Scientist: The target is a transposase IS30-like HTH domain-containing protein from Bacillota.
Target sequence: MRRYKYITFQDRRTLAAAYERGERAADIAERLGVTVATVYRELKRGESTDGSGNVILDRNQRPAYSPVIAQQTVQASFKRRGRTTAESNAGA
Binder sequence, the starting template: MSIKEKLYEEFKKEAGKFKTSDDFMDWLFGKLMKNYPNLSDREEFRVVSFMMDKYDEYMEALASQ

Co-folded model of the target and the binder:
């Protein structure tokens, strides 16, 4: 069963745990009921860089994933991409 | 040539073919499974991340024309 509407924060937590265990993106996609593309896009949203601009890696030598950073990236994208005339604050 | 360089050359030949970013990702994973089925997780992630960046660059360039 495939779901492509949106990723909830609980989904991000589930992804983070599986990813930390070393599961492949395709397996995580099946677990969440989304496409592998959705998983890779989500992982990219949650990556971070150190003070030198290098992508921070986890113990599996893959880019570390933070569900908090991913959620902040999505919220920032809404603000930049979906600018409204009233400049409504959609922080939540 | 490295794997990411080979995939990028193929991407450039086919760039106008993808209707959506999901079509691009299906193409990419199709190539990985067929031609590079034994990549480590680390190499798979590096290649996929590189190609996603190249796809985004291509789409941004198209939008600026």
């Amino acid at each position: 069963m495939r779901r492509y509407k949106y990723i909830t924060f609980q989904d991000r937590r589930t992804l983070a745990a599986a990813y930390e265990r070393g599961e492949r993106a395709a397996d995580i996609a099946e677990r969440l009921g989304v496409t592998v593309a959705t998983v890779y896009r989500e992982l990219k949203r949650g990556e971070s860089t150190d003070g030198s601009g290098n992508v921070i890696l986890d113990r599996n030598q893959r880019p570390a994933y933070s569900p908090v950073i991913a959620q902040q990236t999505v919220q920032a994208s809404f603000k930049r991409r979906g600018r409204t005339t009233a400049e409504s604050n959609a922080g939540a | 040539m490295s794997i990411k360089e080979k995939l990028y050359e193929e991407f450039k030949k086919e760039a106008g073919k993808f209707k959506t970013s999901d079509d691009f990702m299906d193409w990419l994973f199709g190539k990985l499974m067929k031609n590079y089925p034994n990549l480590s997780d680390r190499e798979e992630f590096r290649v996929v991340s590189f190609m996603m960046d190249k796809y985004d660059e291509y789409m941004e360039a198209l939008a600026s024309q």
Everything here, structures and outcomes alike, is an in silico prediction drawn from how a model rates the interface, not a measurement. The first variant makes two replacements in the binder, S21D at the start of helix 2 and E44H in helix 3. How does it fare?

Colleague: It is predicted to destabilize the complex, so the template stays as it is. In the template, S21 hydrogen-bonds to the target's R41 through both its backbone and its side chain, while E44 forms a salt bridge with the target's R24 and a hydrogen bond to its Y40. The model can't place the variant reliably, so its new contacts are unknown. One plausible factor is that histidine lacks the firm negative charge that E44 offers R24.

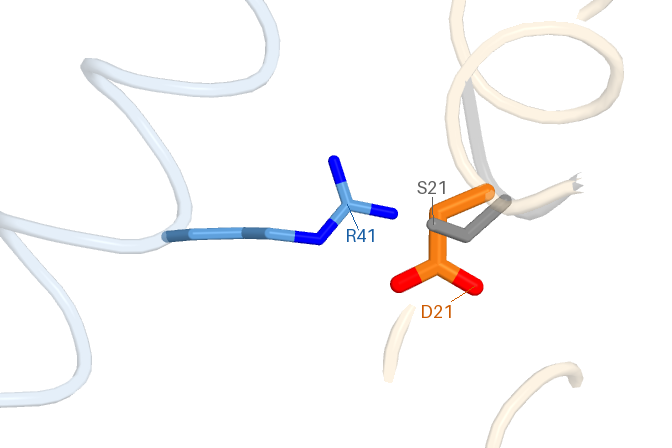
Close-up of S21D, with the old binder side chain in gray, the new one in orange and the target's R41 in blue, the variant being laid onto the earlier design's pose. Dashes in these pictures mark polar contacts in a single prediction; the text goes by what most predictions agree on, which may be fewer bonds.

Scientist: From the same template, what about M25Q in helix 2 with D41Q near the start of helix 3?

Colleague: This pair is also predicted to destabilize the complex, and the template is kept. M25 rests against the target's A37 and Y40, and D41 makes a salt bridge with the target's R24. Neither glutamine has a dependable modelled position. Glutamine is polar where M25 is greasy, and it is neutral where D41 is charged, so both original contacts probably suffer.

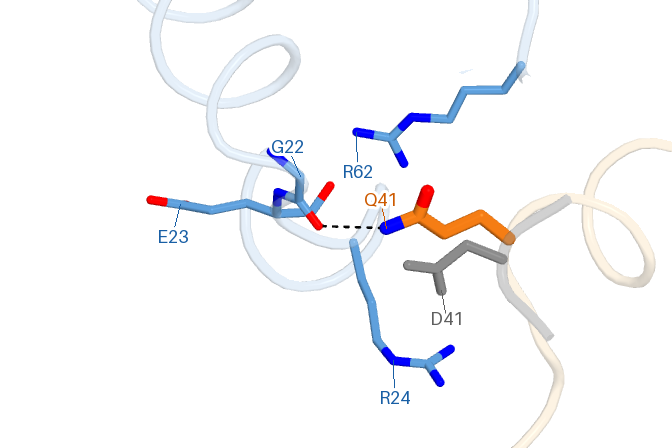
Close-up of D41Q on the binder, with the target's G22, E23, R24 and R62.

Scientist: Next, F45V and M52R, both in helix 3.

Colleague: Destabilizing again, by prediction, so the template doesn't change. F45 lies against the target's Y40, L43 and P63, and M52 covers its Y40, R41 and K44. The variant's pose is too uncertain to show what replaces those contacts. R52 would bring a positive charge towards R41 and K44, which are themselves positive, so repulsion is a likely contributor.

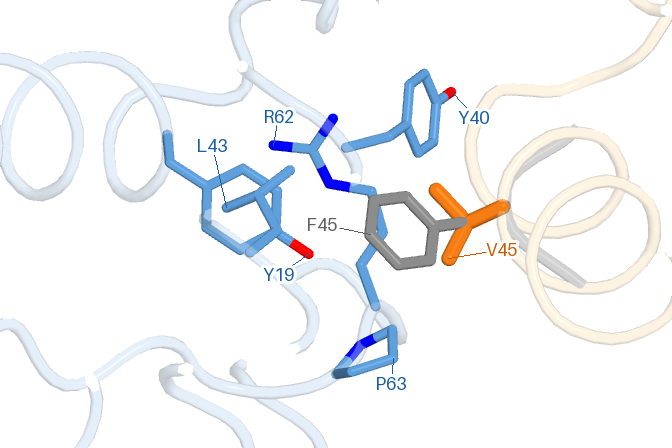
Close-up of F45V on the binder, laid onto the earlier design's pose, with the target's Y19, Y40, L43, R62 and P63.

Scientist: Does a gentler pair do better, E44Q with M52L?

Colleague: No, the prediction is that it destabilizes the complex, and the template carries on unchanged. Q44 could still hydrogen-bond, but it has no charge for the salt bridge that E44 makes with the target's R24, which may be part of the cost. M52L keeps a hydrophobic side chain facing the target's Y40, R41 and K44. With no trustworthy pose, the two effects can't be separated.

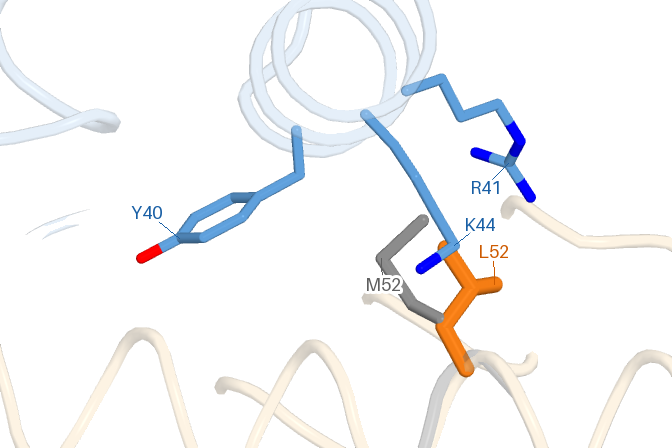
Close-up of M52L on the binder, laid onto the earlier design's pose, with the target's Y40, R41 and K44.

Scientist: Then D26N in helix 2 and D53E in helix 3. The second keeps its charge.

Colleague: Even so, the complex is predicted to be destabilized, and the template holds. D26 has no lasting contact with the target, whereas D53 forms a salt bridge with the target's K44. Glutamate is one carbon longer than aspartate, so it may suit that spot less well. That is tentative, because the variant has no reliable pose and D26N could matter too.

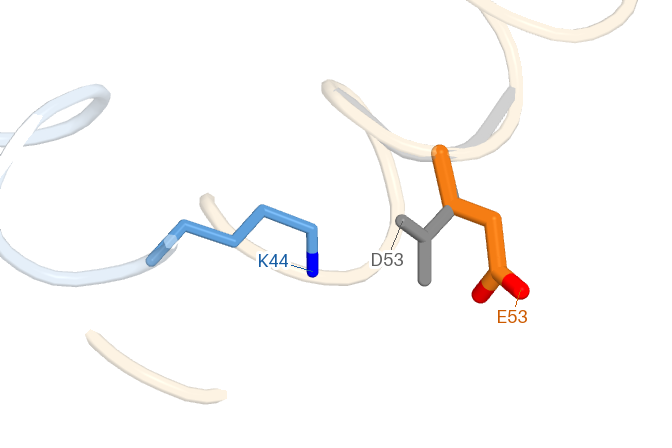
Close-up of D53E on the binder, laid onto the earlier design's pose, with the target's K44.

Scientist: What happens with D41K and D53S together?

Colleague: They are predicted to destabilize the complex, leaving the template in place. Two salt bridges are at stake, D41 with the target's R24 and D53 with its K44. Lysine would set a positive charge against R24, and serine has no charge to offer K44, so lost electrostatic attraction is the likely reason. The model gives no dependable view of the new contacts.

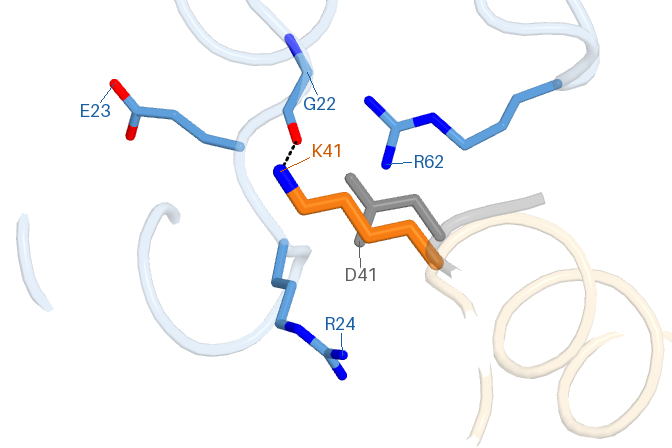
Close-up of D41K on the binder, with the target's G22, E23, R24 and R62.

Scientist: Now three replacements: E9L in helix 1, D41P near the start of helix 3, and S49V further along helix 3.

Colleague: The trio is predicted to destabilize the complex, so it isn't carried forward. E9 has no steady contact with the target and S49 only grazes its K44. D41, with its salt bridge to the target's R24, has the most to lose, and proline can't supply that charge. Still, the pose is unclear and three changes arrive at once, so the blame can't be assigned.

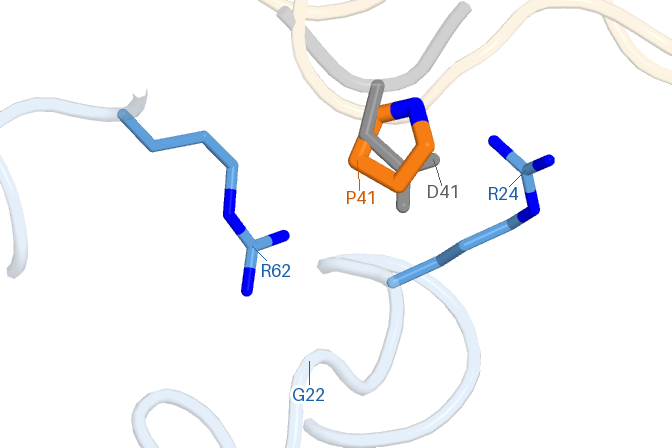
Close-up of D41P on the binder, with the target's G22, R24 and R62.

Scientist: S21D comes round again, this time with F45I.

Colleague: That variant, too, is predicted to destabilize the complex, and the template remains. S21 starts with its two hydrogen bonds to the target's R41, and F45 with its contacts to the target's Y40, L43 and P63. Isoleucine is hydrophobic but has no aromatic ring, as with valine earlier, so it may cover that patch less fully. Where the new side chains settle is not predicted with confidence.

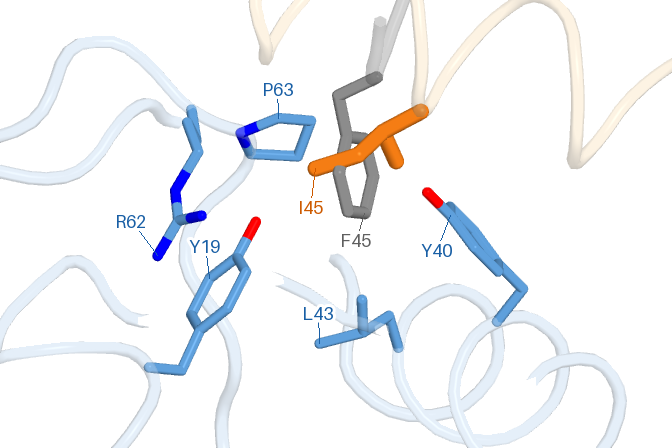
Close-up of F45I on the binder, with the target's Y19, Y40, L43, R62 and P63.

Scientist: And S21Q with L39Q, the second in the loop before helix 3?

Colleague: This one is predicted to leave the complex about as stable as before, and the template is retained. Here the pose is readable. Q21 still hydrogen-bonds to the target's R41 and also lies against it, while position 39 gives up a slight touch on the target's R24. Glutamine is polar like serine, which probably explains why the link to R41 survives.

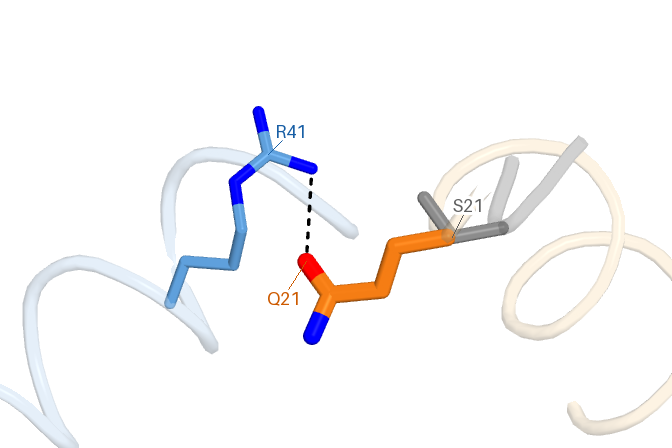
Close-up of S21Q on the binder, with the target's R41.

Scientist: D41Q returns as well, now paired with M52W.

Colleague: The computed effect is destabilizing, and the template stands. D41 again loses the charge that pairs with the target's R24, a likely factor here as in the other D41 variants so far. M52 contacts the target's Y40, R41 and K44, and tryptophan is much bulkier, but no reliable pose shows whether it fits there.

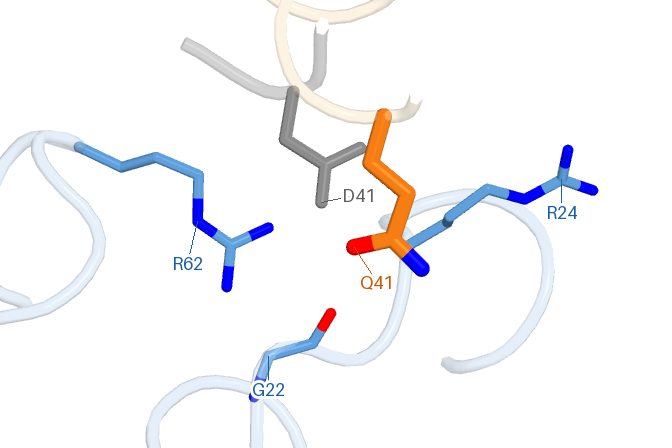
Close-up of D41Q on the binder, with the target's G22, R24 and R62.

Scientist: How about L39S with D41H?

Colleague: Predicted to destabilize the complex, so the template is unchanged. L39 makes only a marginal contact with the target's R24, while D41 holds that same arginine in a salt bridge. Histidine is neutral or partly positive, never negative, so it probably can't replace that attraction. The variant's own contacts remain unresolved.

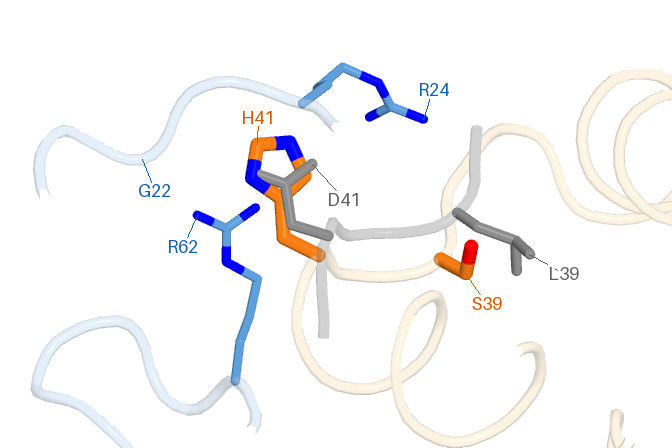
Close-up of D41H and L39S on the binder, with the target's G22, R24 and R62.

Scientist: Here are two conservative replacements: M25L in helix 2 and R42K in helix 3.

Colleague: Conservative or not, they are predicted to destabilize the complex, and the template stays. M25 sits against the target's A37 and Y40, and R42 against its Q61. Leucine is still hydrophobic and lysine still positive, so the known contacts don't explain the result, and the uncertain pose adds nothing.

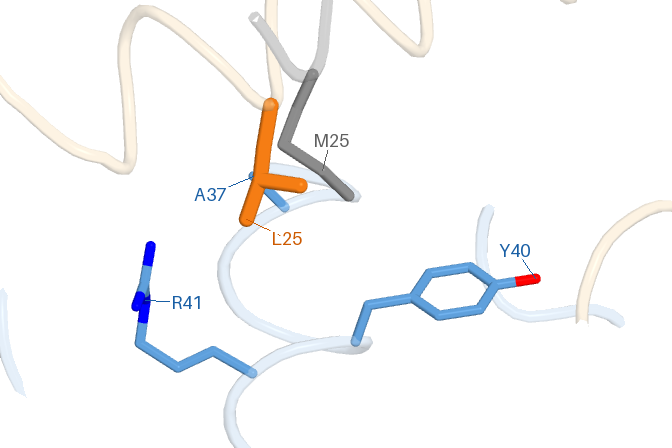
Close-up of M25L on the binder, with the target's A37, Y40 and R41.

Scientist: The same template takes three replacements in helix 3: R42K, E44H and M52I.

Colleague: Together they are predicted to stabilize the complex, and this variant becomes the new template. The whole pose shifts. K42 moves from the target's Q61 to its L57. H44 keeps the hydrogen bond to the target's Y40 but gives up the salt bridge with R24. I52 trades K44 for A37 while holding on to Y40 and R41.

Scientist: Does anything change away from those three positions?

Colleague: Yes. The binder's D41 leaves the target's R24 for R62, and D56 gains a salt bridge with R41, while S21 and D22 lose their bonds to R41. Better hydrophobic contact at position 52 may help, but nothing isolates it from the other two replacements.

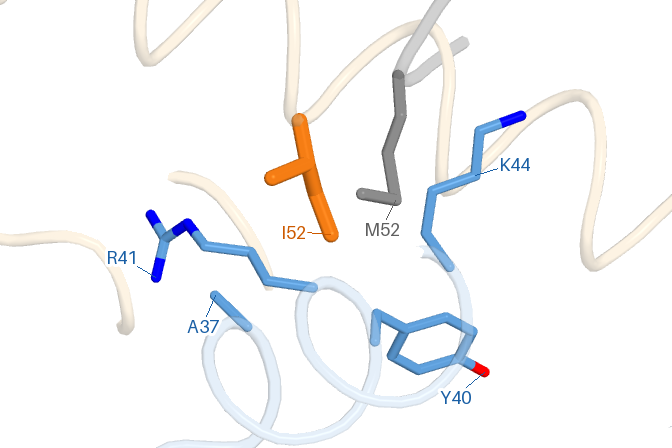
Close-up of M52I on the binder, with the target's A37, Y40, R41 and K44.

Scientist: On this new template, what do S49K and D56K do, both in helix 3?

Colleague: They are predicted to destabilize the complex by a large margin, so the new template is kept. S49 has no steady contact with the target, but D56 holds the salt bridge with the target's R41. Lysine there would set positive against positive, a likely reason for much of the loss. The predicted pose is no longer dependable.

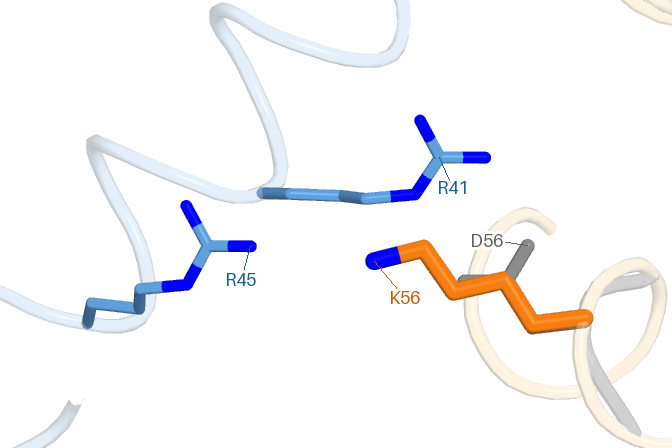
Close-up of D56K on the binder, laid onto the earlier design's pose, with the target's R41 and R45.

Scientist: T20M, in the loop before helix 2, and F29P, within helix 2?

Colleague: Strongly destabilizing, according to the prediction, and the template doesn't move. T20 makes no steady contact, while F29 lies against the target's V36 and Y40. Proline is much smaller and has no aromatic ring, so it probably can't fill that space. The model finds no pose it can trust.

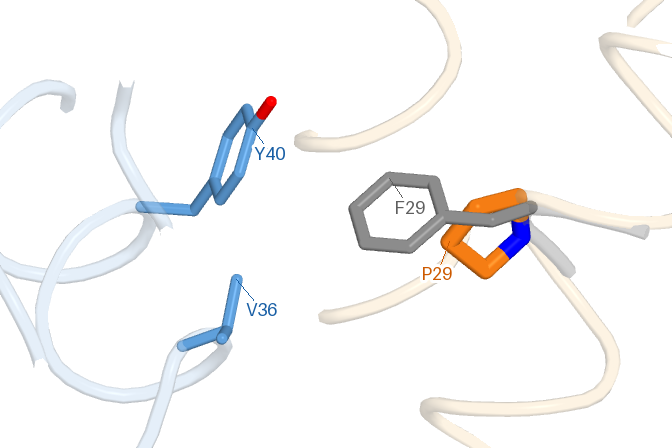
Close-up of F29P on the binder, laid onto the earlier design's pose, with the target's V36 and Y40.

Scientist: Then K42E and S49A, both in helix 3.

Colleague: Another large predicted destabilization, and the template survives intact. K42 rests against the target's L57, and S49 touches nothing steadily. Glutamate reverses the charge and is shorter than lysine, but L57 is uncharged, so the known contacts don't account for so large a drop. The new pose is too uncertain to help.

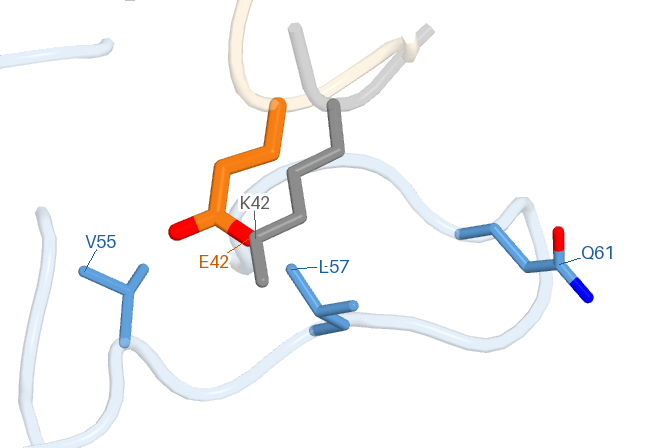
Close-up of K42E on the binder, with the target's V55, L57 and Q61.

Scientist: S21D and D41P have each appeared before, in separate variants. What do they do together on the current template?

Colleague: They are predicted to stabilize the complex, and the pair joins the template. S21 had only slight contact with the target's Y4, T35 and A37. D21 hydrogen-bonds to T35, lies against T35 and A37, and forms a salt bridge with R41. P41 stays beside the target's R62 and adds Q61.

Scientist: Why would they help now?

Colleague: The pose is different. D41 no longer pairs with the target's R24, so proline gives up less, and the negative charge of D21 now meets R41. That salt bridge is a plausible source of the gain, though the two replacements aren't tested apart here.

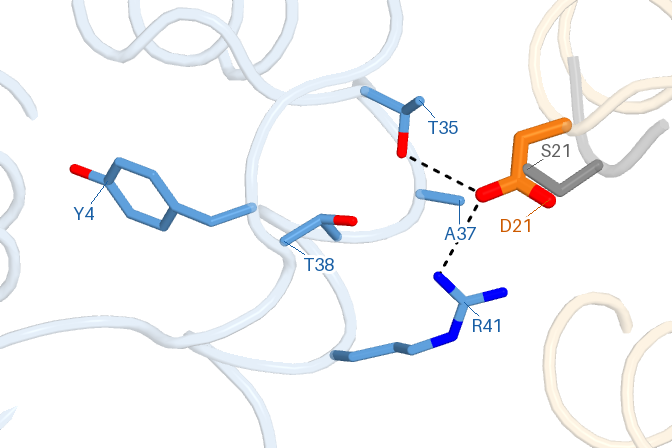
Close-up of S21D on the binder, with the target's Y4, T35, A37, T38 and R41.

Scientist: Building on that, F11Y in helix 1 and S64A near the binder's C-terminal end?

Colleague: This variant is predicted to stabilize the complex further, and it becomes the template. Neither position has a steady contact with the target, before or after. The contacts therefore don't explain the gain, and it can't be assigned to either replacement.

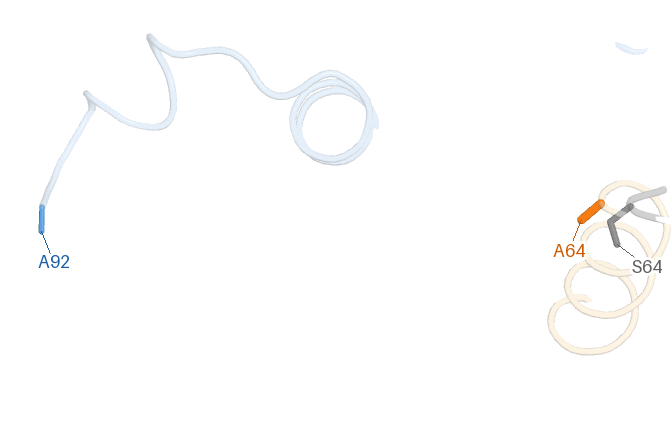
Close-up of S64A on the binder, with the target's A92.

Scientist: And F45G with V48I, both in helix 3?

Colleague: They are predicted to destabilize the complex badly, so the template stays as it was. F45 touches the target's Y40, L43, K44 and P63, and V48 touches Y40. Glycine has no side chain to cover that patch, which is probably a major part of the loss. V48I is a small change, but its own effect is hidden, and the pose is unreliable.

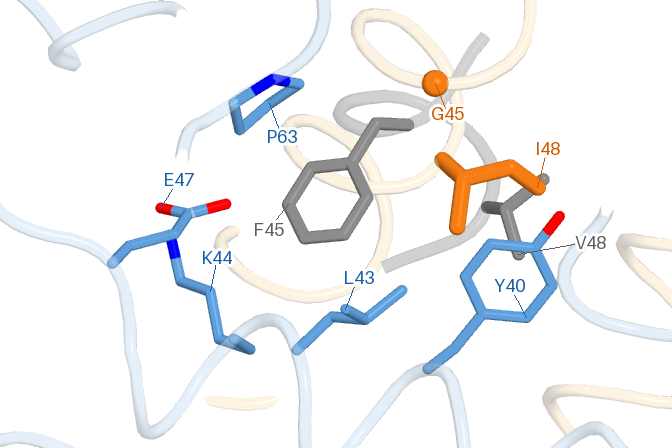
Close-up of F45G and V48I on the binder, with the target's Y40, L43, K44, E47 and P63.

Scientist: Which design comes out best overall?

Colleague: The template that already carries F11Y and S64A. It is predicted to be far more stable in complex with the target than the starting design, and its modelled interface is confident.
Final binder sequence: MSIKEKLYEEYKKEAGKFKTDDDFMDWLFGKLMKNYPNLSPKEHFRVVSFMIDKYDEYMEALAAQ

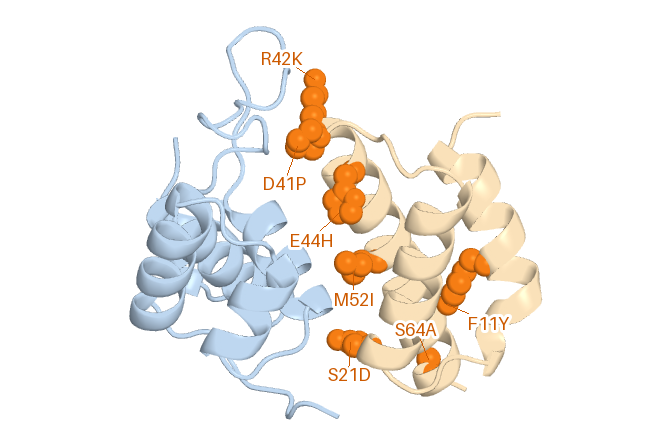
The whole final complex, with the target in pale blue, the binder in pale orange and the side chains that differ from the start as orange spheres.

Scientist: So what does this target want from a binder?

Colleague: Above all, the predictions favor a hydrophobic surface around the target's Y40. The binder's M25, F29, F45, V48 and I52 all meet it, and H44 adds a hydrogen bond. Position 45 appears to need a large aromatic side chain, since valine, isoleucine and glycine all occur in destabilizing variants. M25 and F29 also look worth keeping, although every replacement there came with another. At position 52, isoleucine sits in the best design, while arginine, leucine and tryptophan fared poorly in the earlier pose.

Scientist: And the charged positions?

Colleague: The target's R41 favors acids, which D21 and D56 supply in the final pose. Lysine at 56 is best avoided, as is positive charge facing R41, K44 or R24. K42 sits against L57 and shares a backbone hydrogen bond with Q61, and the predictions disfavor glutamate there, with the doubt that S49A came along.

Scientist: Does any of that depend on the pose?

Colleague: Some of it does. S21D and D41P sit in destabilizing variants in the first pose and in a stabilizing one after the shift. An acid at 41 suits a pose that faces R24, whereas proline suits the final one, beside Q61. S49 is best left alone for now, since valine, lysine and alanine each appear only in destabilizing combinations, though none was tried by itself. The predictions favor settling the pose first, then choosing charges to match the target residues actually in reach.